# Minibinder designs against a Micromonosporaceae tail terminator

The target was the tail terminator from Micromonosporaceae.

Target sequence: MDLEDVVAELTTALAPTGLRVPPWGVERITPPAAVIALPERIDYDSTYGRGSDRWPDLPLVVLVGKPEARTSRKAVAAYADGSGPKSVKATLEAHTYTSCDSVRVAWAEFDNARYAGTDYLACIFHLDITGKGA

Starting binder: SKRERKRRRTERMVRVLQELLADLQRKGLLSREQIDAFRQLIRALQNYLKDESRRNRRRAQRAYDRLVRLVGQLLAGDSGYHMFVNTFELVFG

This is the structural model for those sequences.
């Protein structure tokens, strides 16, 4: 699995939610937005055939707005829902991937997140991704 | 646990910074000051892994701010750099 290709495909797959992944070089984030962080670890040879690698935790962080705003709480709940047009899980899992074999949204958590000195209400999606090893 | 995930993400960031530094040094793209900024941040993160004190957290933050200031324009198009930045903000932000 090539990380750049997977990230690019995740960015495309998110489009129906209206979330944009900011291009690198942007000075600030304009919510609602998604940012993608490094996978926590790589599990090699996740099958007896030794043909698959796994990233059990790739964080996709959705930033929605000021933590104290009622509109932020409503927005983040829509992205975190398991169904609906803004559902990150439903949207990412409906896409047909070519850069990997499968993407599963394993779990999500709410938190405040600080990016470039600004606090946001966030939902952190933990992606479980499998695909061909190197 | 949340703390264990934070440690694993920090370890991952150290590895990515080491790889990025090695690649850029091999290509001759870094000044001495930029190399020092990479090394300072790598050391600060390793120290934080040994002792997660507020002092070491602040030292890691300052080293990060310095690195971003010195290499941000050079690495503006580098996806690995930006994913490192997003990870740092997730853990330390």
């Amino acid at each position: 699995m090539d990380l750049e290709d997977v990230v690019a495909e995740l960015t495309t797959a998110l489009a129906p939610t209206g979330l944009r992944v900011p291009p690198w070089g942007v000075e600030r984030i304009t919510p609602p937005a998604a940012v993608i962080a490094l996978p926590e670890r790589i599990d090699y040879d996740s099958t007896y055939g030794r043909g698959s690698d796994r990233w059990p935790d790739l964080p996709l962080v959705v930033l929605v707005g000021k933590p104290e705003a009622r509109t932020s709480r409503k927005a983040v709940a829509a992205y975190a829902d398991g169904s609906g047009p803004k559902s990150v899980k439903a949207t990412l899992e409906a896409h047909t991937y070519t850069s990997c074999d499968s993407v599963r949204v394993a779990w999500a958590e709410f938190d405040n997140a600080r990016y470039a000195g600004t606090d946001y209400l966030a939902c952190i999606f933990h992606l479980d991704i499998t695909g061909k090893g190197a | 646990s949340k703390r264990e995930r934070k440690r694993r993400r920090t370890e991952r960031m150290v590895r990515v910074l080491q790889e990025l530094l090695a690649d850029l040094q091999r290509k001759g793209l870094l000044s001495r000051e930029q190399i020092d900024a990479f090394r300072q941040l790598i050391r600060a993160l390793q120290n934080y892994l040994k002792d997660e004190s507020r002092r070491n957290r602040r030292r890691a933050q300052r080293a990060y701010d310095r690195l971003v200031r010195l290499v941000g324009q050079l690495l503006a198009g580098d996806s690995g750099y930006h994913m490192f930045v997003n990870t740092f903000e997730l853990v330390f932000g």

All structures and outcomes described here were computed, and none was confirmed by experiment.

Design 1. S79A replaced a serine in the binder's fourth helix that rested against target E4. The predicted consequence was preserved binding, and the starting design remained the running best. Alanine still touched E4, which suggested that the serine hydroxyl contributed little there.

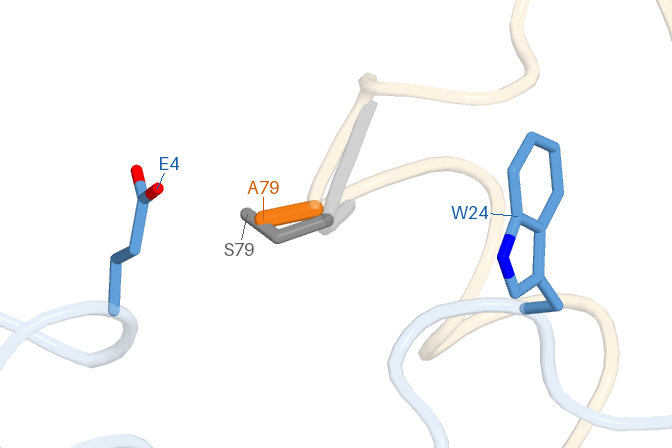
S79A near target E4 and W24, with the old side chain in gray, the new one in orange and target residues in blue. The close-ups each come from a single predicted structure, whose polar contacts are dashed; the text goes by what most predictions agree on, which may be fewer bonds.

Design 2. M13E replaced a first-helix methionine that only grazed target L38. According to the prediction, it made the binder worse at holding the target, and it was dropped. Glutamate also just brushed L38, while binder R9 took over from R8 in pairing with target E40. A charge beside the nonpolar leucine may have been unfavorable.

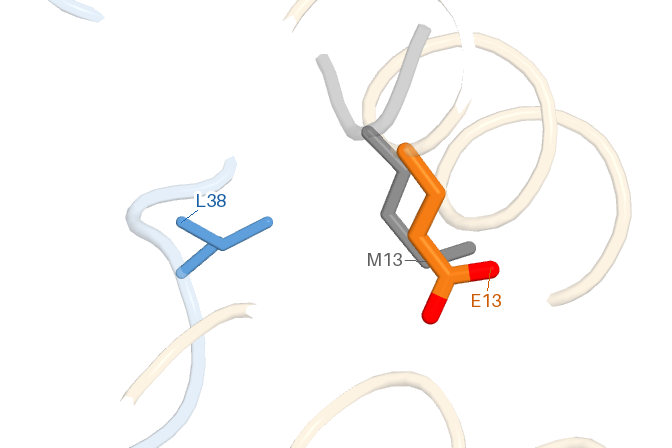
M13E beside target L38.

Design 3. H82Y and M83R changed the fourth helix, where histidine lay against target W24 and methionine against target L3, V7, I36, A37 and L38. With both in the binder, modelled binding was on par with the running best, and neither was kept. Tyrosine spread over target P23, W24 and G25 and hydrogen-bonded to the P23 backbone. Arginine formed a salt bridge with target E4 and a hydrogen bond to the I36 backbone. These polar gains may have been offset by lost packing on L3 and A37.

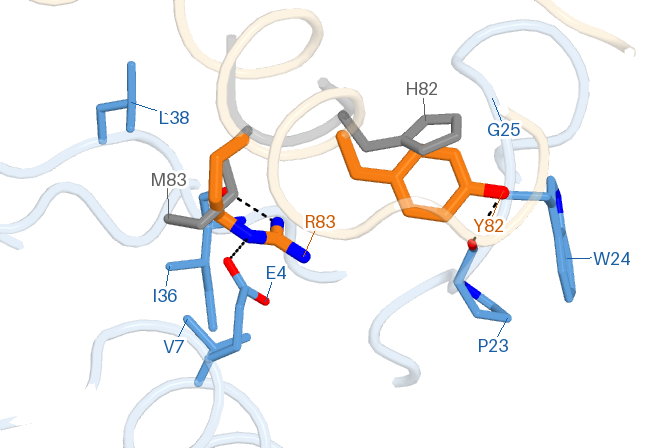
H82Y and M83R with target E4, V7, P23, W24, G25, I36 and L38.

Design 4. R8M replaced a first-helix arginine that paired with target E40 but sat near the like charge of target R41, and A76V changed a loop residue that skimmed target W24 and G25. From what the model said, the pair likely diminished binding, and it was discarded. Methionine touched E40 and R41, while valine stayed peripheral. Losing the salt bridge perhaps outweighed any relief from repulsion, though the replacements were not separated.

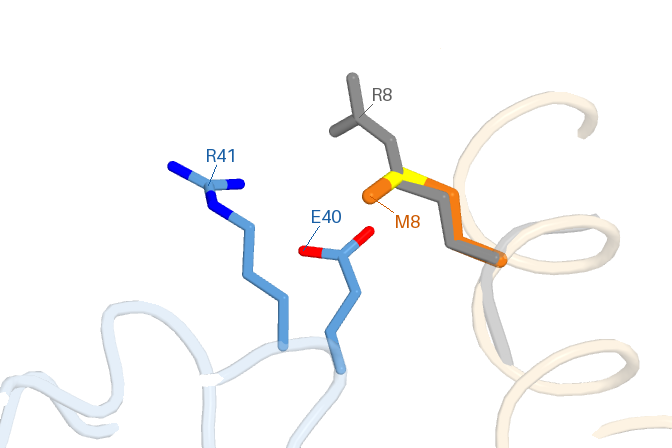
R8M beside target E40 and R41.

Design 5. A76K changed the same loop alanine near target W24 and G25, and E89Q changed a fourth-helix glutamate lying on target Y115. The computed consequence was about the same binding, so the running best stood. Lysine found no lasting partner, and glutamine stayed on Y115, a contact that apparently did not require a negative charge.

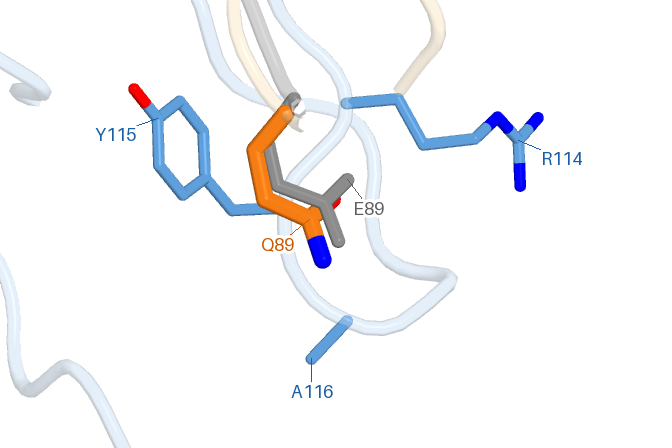
E89Q with target R114, Y115 and A116.

Design 6. S79A and M83A shortened the serine on target E4 and the methionine that reached across target L3, V7 and I36 to L38. According to the prediction, the binder held the target better, and this became the running best. Binder A79 stayed on E4, A83 touched only A37 and L38, and binder N86 gained packing on I36. S79A alone had been neutral and had brought that same N86 contact, so M83A was the likelier cause. A small side chain perhaps let the helix sit more comfortably against the target.

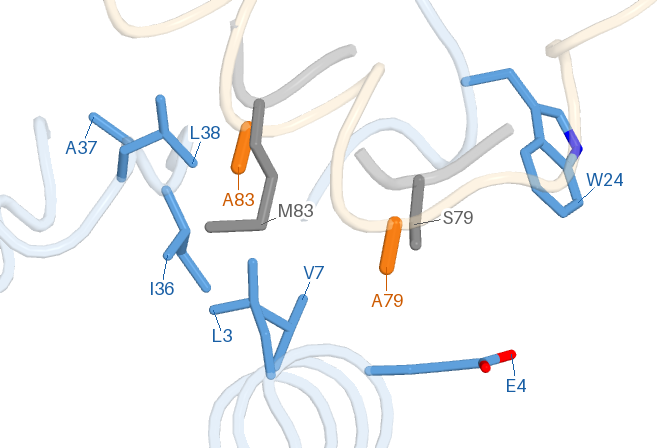
S79A and M83A with target L3, E4, V7, W24, I36, A37 and L38.

Design 7. V16F enlarged a first-helix valine that leaned on target L38. With V16F, the binder was expected to bind better than the running best, and the replacement was carried forward. Phenylalanine stayed on L38, binder R12 gained contact with target E40, and the backbones of binder A83 and target L38 formed a hydrogen bond. The ring probably filled the space around the leucine more fully.

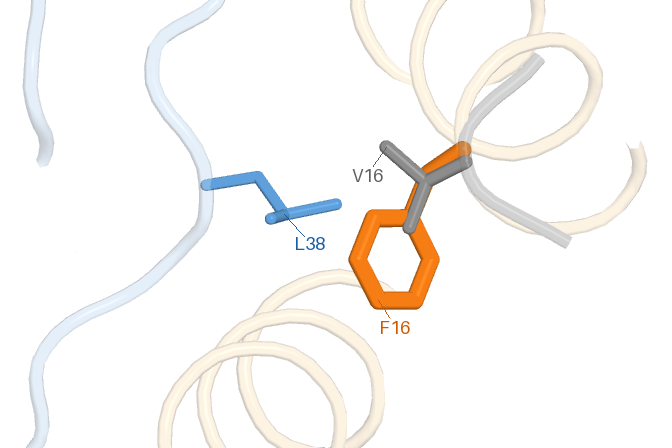
V16F beside target L38.

Design 8. F84M and E89W changed a fourth-helix phenylalanine at the edge of target L38 and the glutamate on target Y115. The model indicated that they likely diminished binding, and both were dropped. Methionine met L38 and tryptophan covered target Y115 and A116, but binder N86 lost its backbone hydrogen bond to Y115 and binder L90 left target I124. The new packing may have displaced more useful contacts, with either replacement possibly responsible.

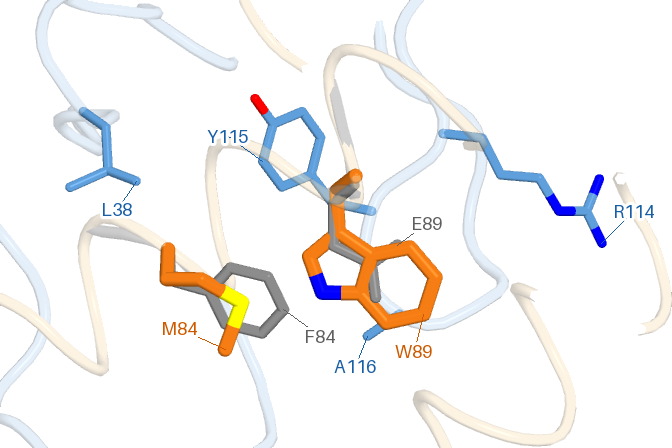
F84M and E89W with target L38, R114, Y115 and A116.

Design 9. N86F replaced a fourth-helix asparagine that nestled among target V35, I36, A37 and Y115 and hydrogen-bonded to the I36 backbone, while G93Q changed the binder's last residue, which grazed target R114. The predicted consequence was greatly weakened binding, and neither was kept. Glutamine reached R114, but phenylalanine retained only V35 and Y115, and binder L90 lost target P59 and I124. A ring cannot supply the amide's hydrogen bond, a plausible cause, although N86F was not tested alone.

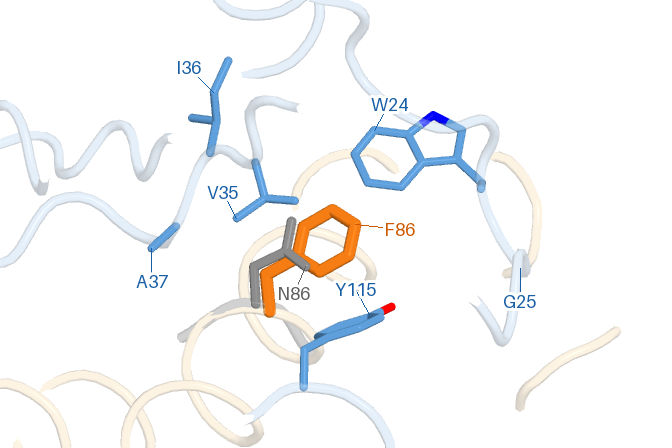
N86F with target W24, G25, V35, I36, A37 and Y115.

Design 10. V68R replaced a third-helix valine that scarcely reached target V26. According to the prediction, the binder was no better or worse at holding the target, and valine was retained. Arginine made no consistent contact, so the position seemed to lie outside the working interface.

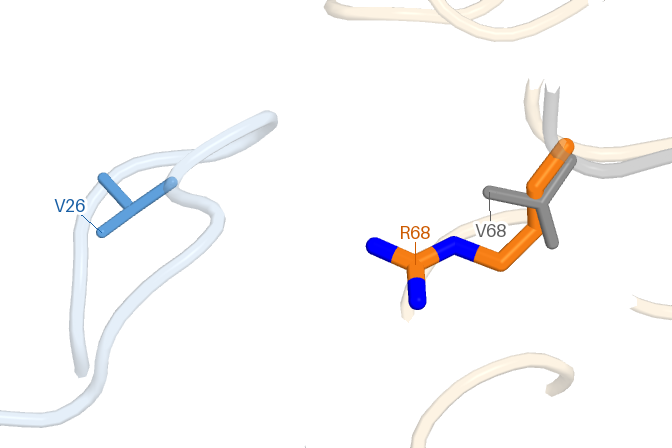
V68R near target V26.

Design 11. A83M restored methionine where alanine touched target A37 and L38 and shared a backbone hydrogen bond with L38. With A83M in the binder, predicted binding was poorer than that of the running best, so alanine stayed. Methionine regained target L3 and V7, but the hydrogen bond disappeared. This isolated the benefit of alanine and suggested that a close fit mattered more than a long reach.

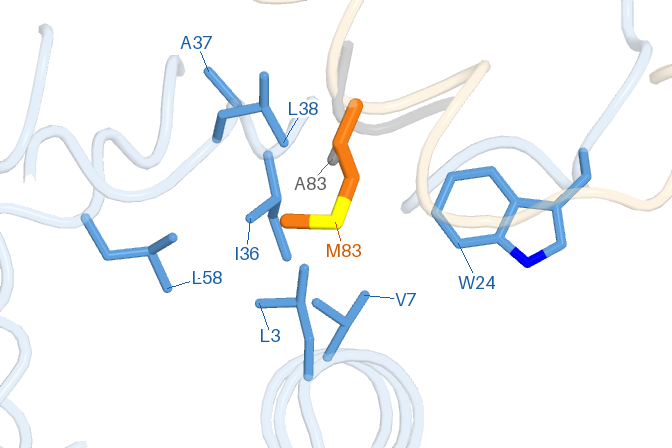
A83M with target L3, V7, W24, I36, A37, L38 and L58.

Design 12. N86R and E89K put positive charges in place of the asparagine bonded to the target I36 backbone and the glutamate on target Y115. By the model's account, they likely diminished binding sharply, and both were discarded. Arginine turned to the backbone of target P22 and P23, giving up I36 and Y115, while lysine touched target E27 and Y115. As in design 9, loss of the asparagine's hydrogen bonds was a reasonable explanation, but the accompanying replacement could have contributed.

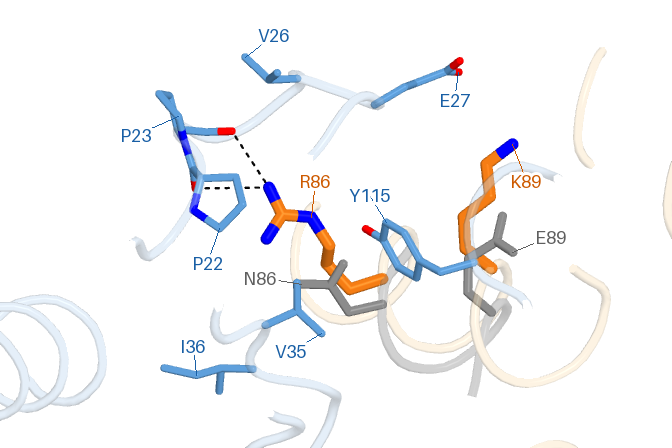
N86R and E89K with target P22, P23, V26, E27, V35, I36 and Y115.

Design 13. R9W replaced a first-helix arginine that formed a salt bridge with target D57 and a hydrogen bond with target H126. The computed consequence was strengthened binding, making this the running best. Tryptophan lay against target P59 and I124, and binder K2 gained a hydrogen bond to the target N112 backbone. Covering that nonpolar patch apparently outweighed the lost polar contacts, including the salt bridge from binder R8 to target E40.

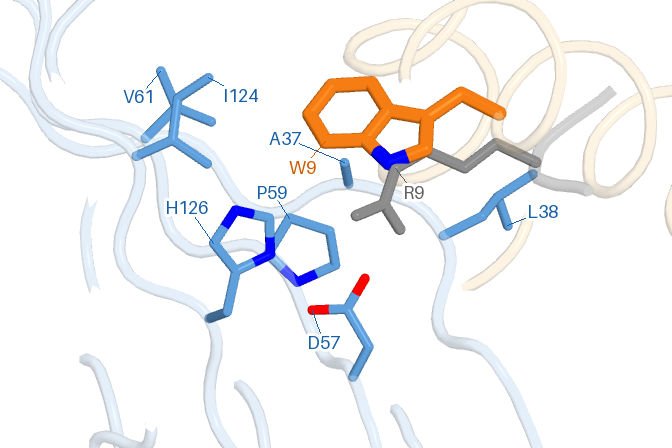
R9W with target A37, L38, D57, P59, V61, I124 and H126.

Design 14. R12L replaced a first-helix arginine that paired with target E40 and D57 and hydrogen-bonded to the target L38 backbone. Alongside it, E89V replaced the glutamate, which now touched target Y115 and bonded to the A116 backbone. According to the prediction, the binder became far worse at holding the target, and the pair was dropped. Leucine touched L38 and E40, and valine touched Y115, but those polar bonds were gone. Since position 89 had tolerated glutamine, losing the arginine was the likelier cause, though this was unproven.

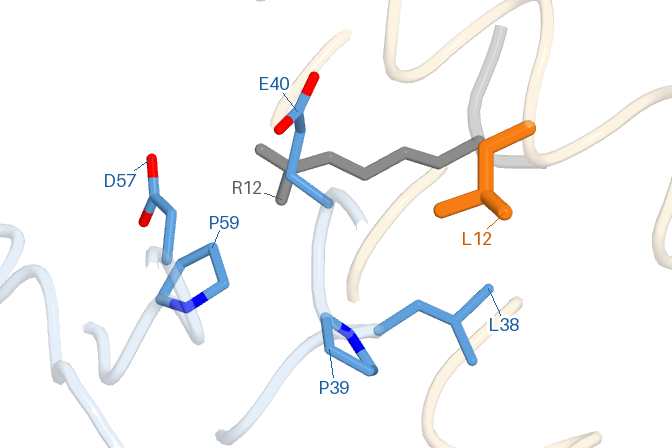
R12L with target L38, P39, E40, D57 and P59.

Design 15. R12Y and L90W replaced the arginine paired with target E40 and D57 and a fourth-helix leucine on target V61 and Y115. With these in the binder, expected binding was far poorer than that of the running best, and neither was kept. The binder shifted on the target, with tyrosine along target L38 to R41 and tryptophan on target P59 and I124. Lost salt bridges, crowding near binder W9, or both could have been responsible.

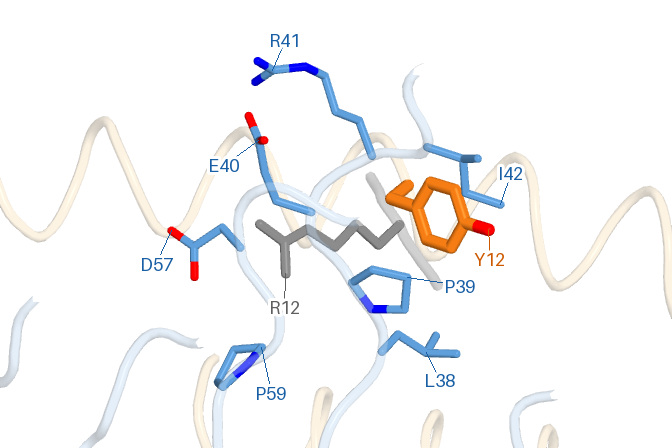
R12Y with target L38, P39, E40, R41, I42, D57 and P59.

Design 16. F84K replaced the phenylalanine that by now rested on target L38. From what the model said, it likely diminished binding greatly, and it was discarded. Lysine still touched L38, but binder R12 lost its salt bridge to target E40, and binder D78 came near the like charge of target E4. A charge in this nonpolar cluster probably disturbed how the helices sat.

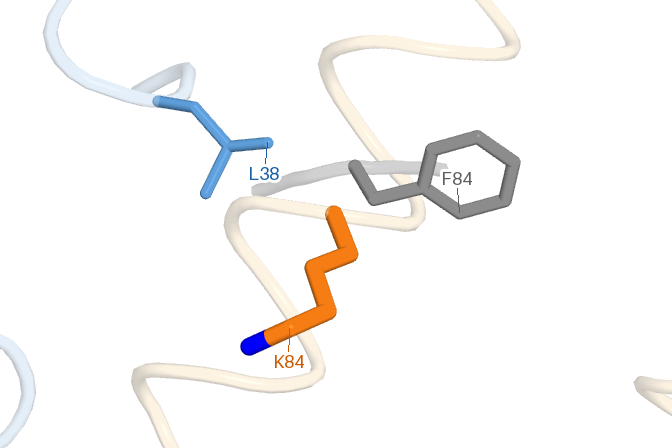
F84K beside target L38.

Design 17. A83M and E89Q changed the alanine on target A37 and L38 and the glutamate on target Y115 and A116. The predicted consequence was weakened binding, so the running best stood. Glutamine kept the hydrogen bond to the A116 backbone, methionine spread to target L3, I36 and P39, and binder R12 lost its pairing with target E40. Given designs 5 and 11, bulk at position 83 was the probable cause.

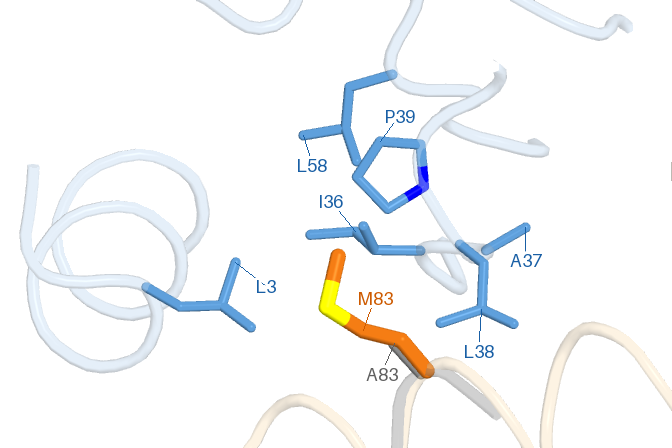
A83M with target L3, I36, A37, L38, P39 and L58.

Design 18. E89S shortened the glutamate that touched target Y115 and bonded to the target A116 backbone. According to the prediction, the binder held the target about equally well, and the replacement was not adopted. Serine preserved both interactions, suggesting that neither length nor charge was essential here.

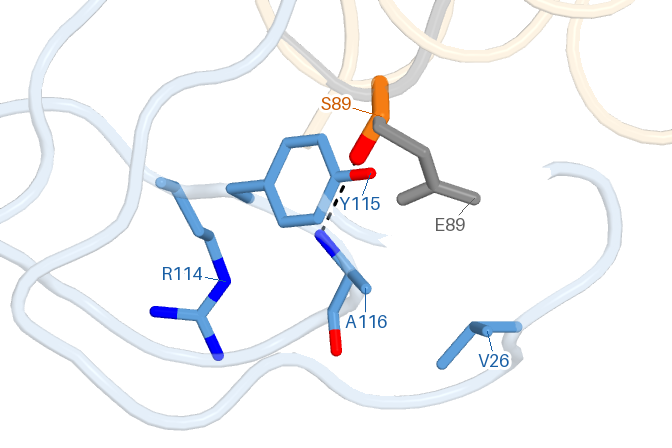
E89S with target V26, R114, Y115 and A116.

The overall best was design 13, carrying R9W, V16F, S79A and M83A. It was predicted to bind far better than the starting design, and its interface was modelled with confidence.

Final binder: SKRERKRRWTERMVRFLQELLADLQRKGLLSREQIDAFRQLIRALQNYLKDESRRNRRRAQRAYDRLVRLVGQLLAGDAGYHAFVNTFELVFG

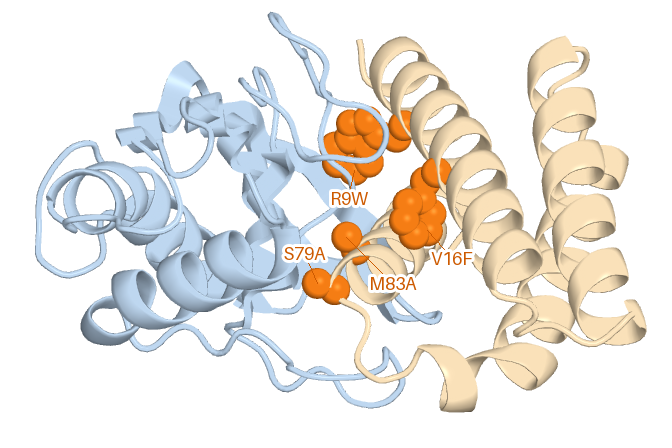
The final complex, with the target in pale blue, the binder in pale orange and side chains that differ from the start as orange spheres.

The predictions favored a binder whose first and fourth helices surrounded target L38 with nonpolar side chains: M13, F16 and F84, with a small alanine at 83. They also favored tryptophan at binder position 9, over target P59 and I124. Binder R12, paired with target E40 and D57, and binder N86, bonded to the target I36 backbone, appeared to be the main polar anchors, although each was only replaced alongside another residue. Binder K2 and R5 met the acidic patch at target E109 and D111, T87 bonded to the target L38 backbone, and L90 covered target V61 and Y115.

Binder positions 68 and 79 tolerated the replacements tried, and 89 accepted glutamine or serine. The predictions disfavored glutamate at 13, lysine at 84, methionine at 83 and every design that gave up R12 or N86. Extra contacts alone were no guide to better predicted binding, especially when they came at the expense of those anchors.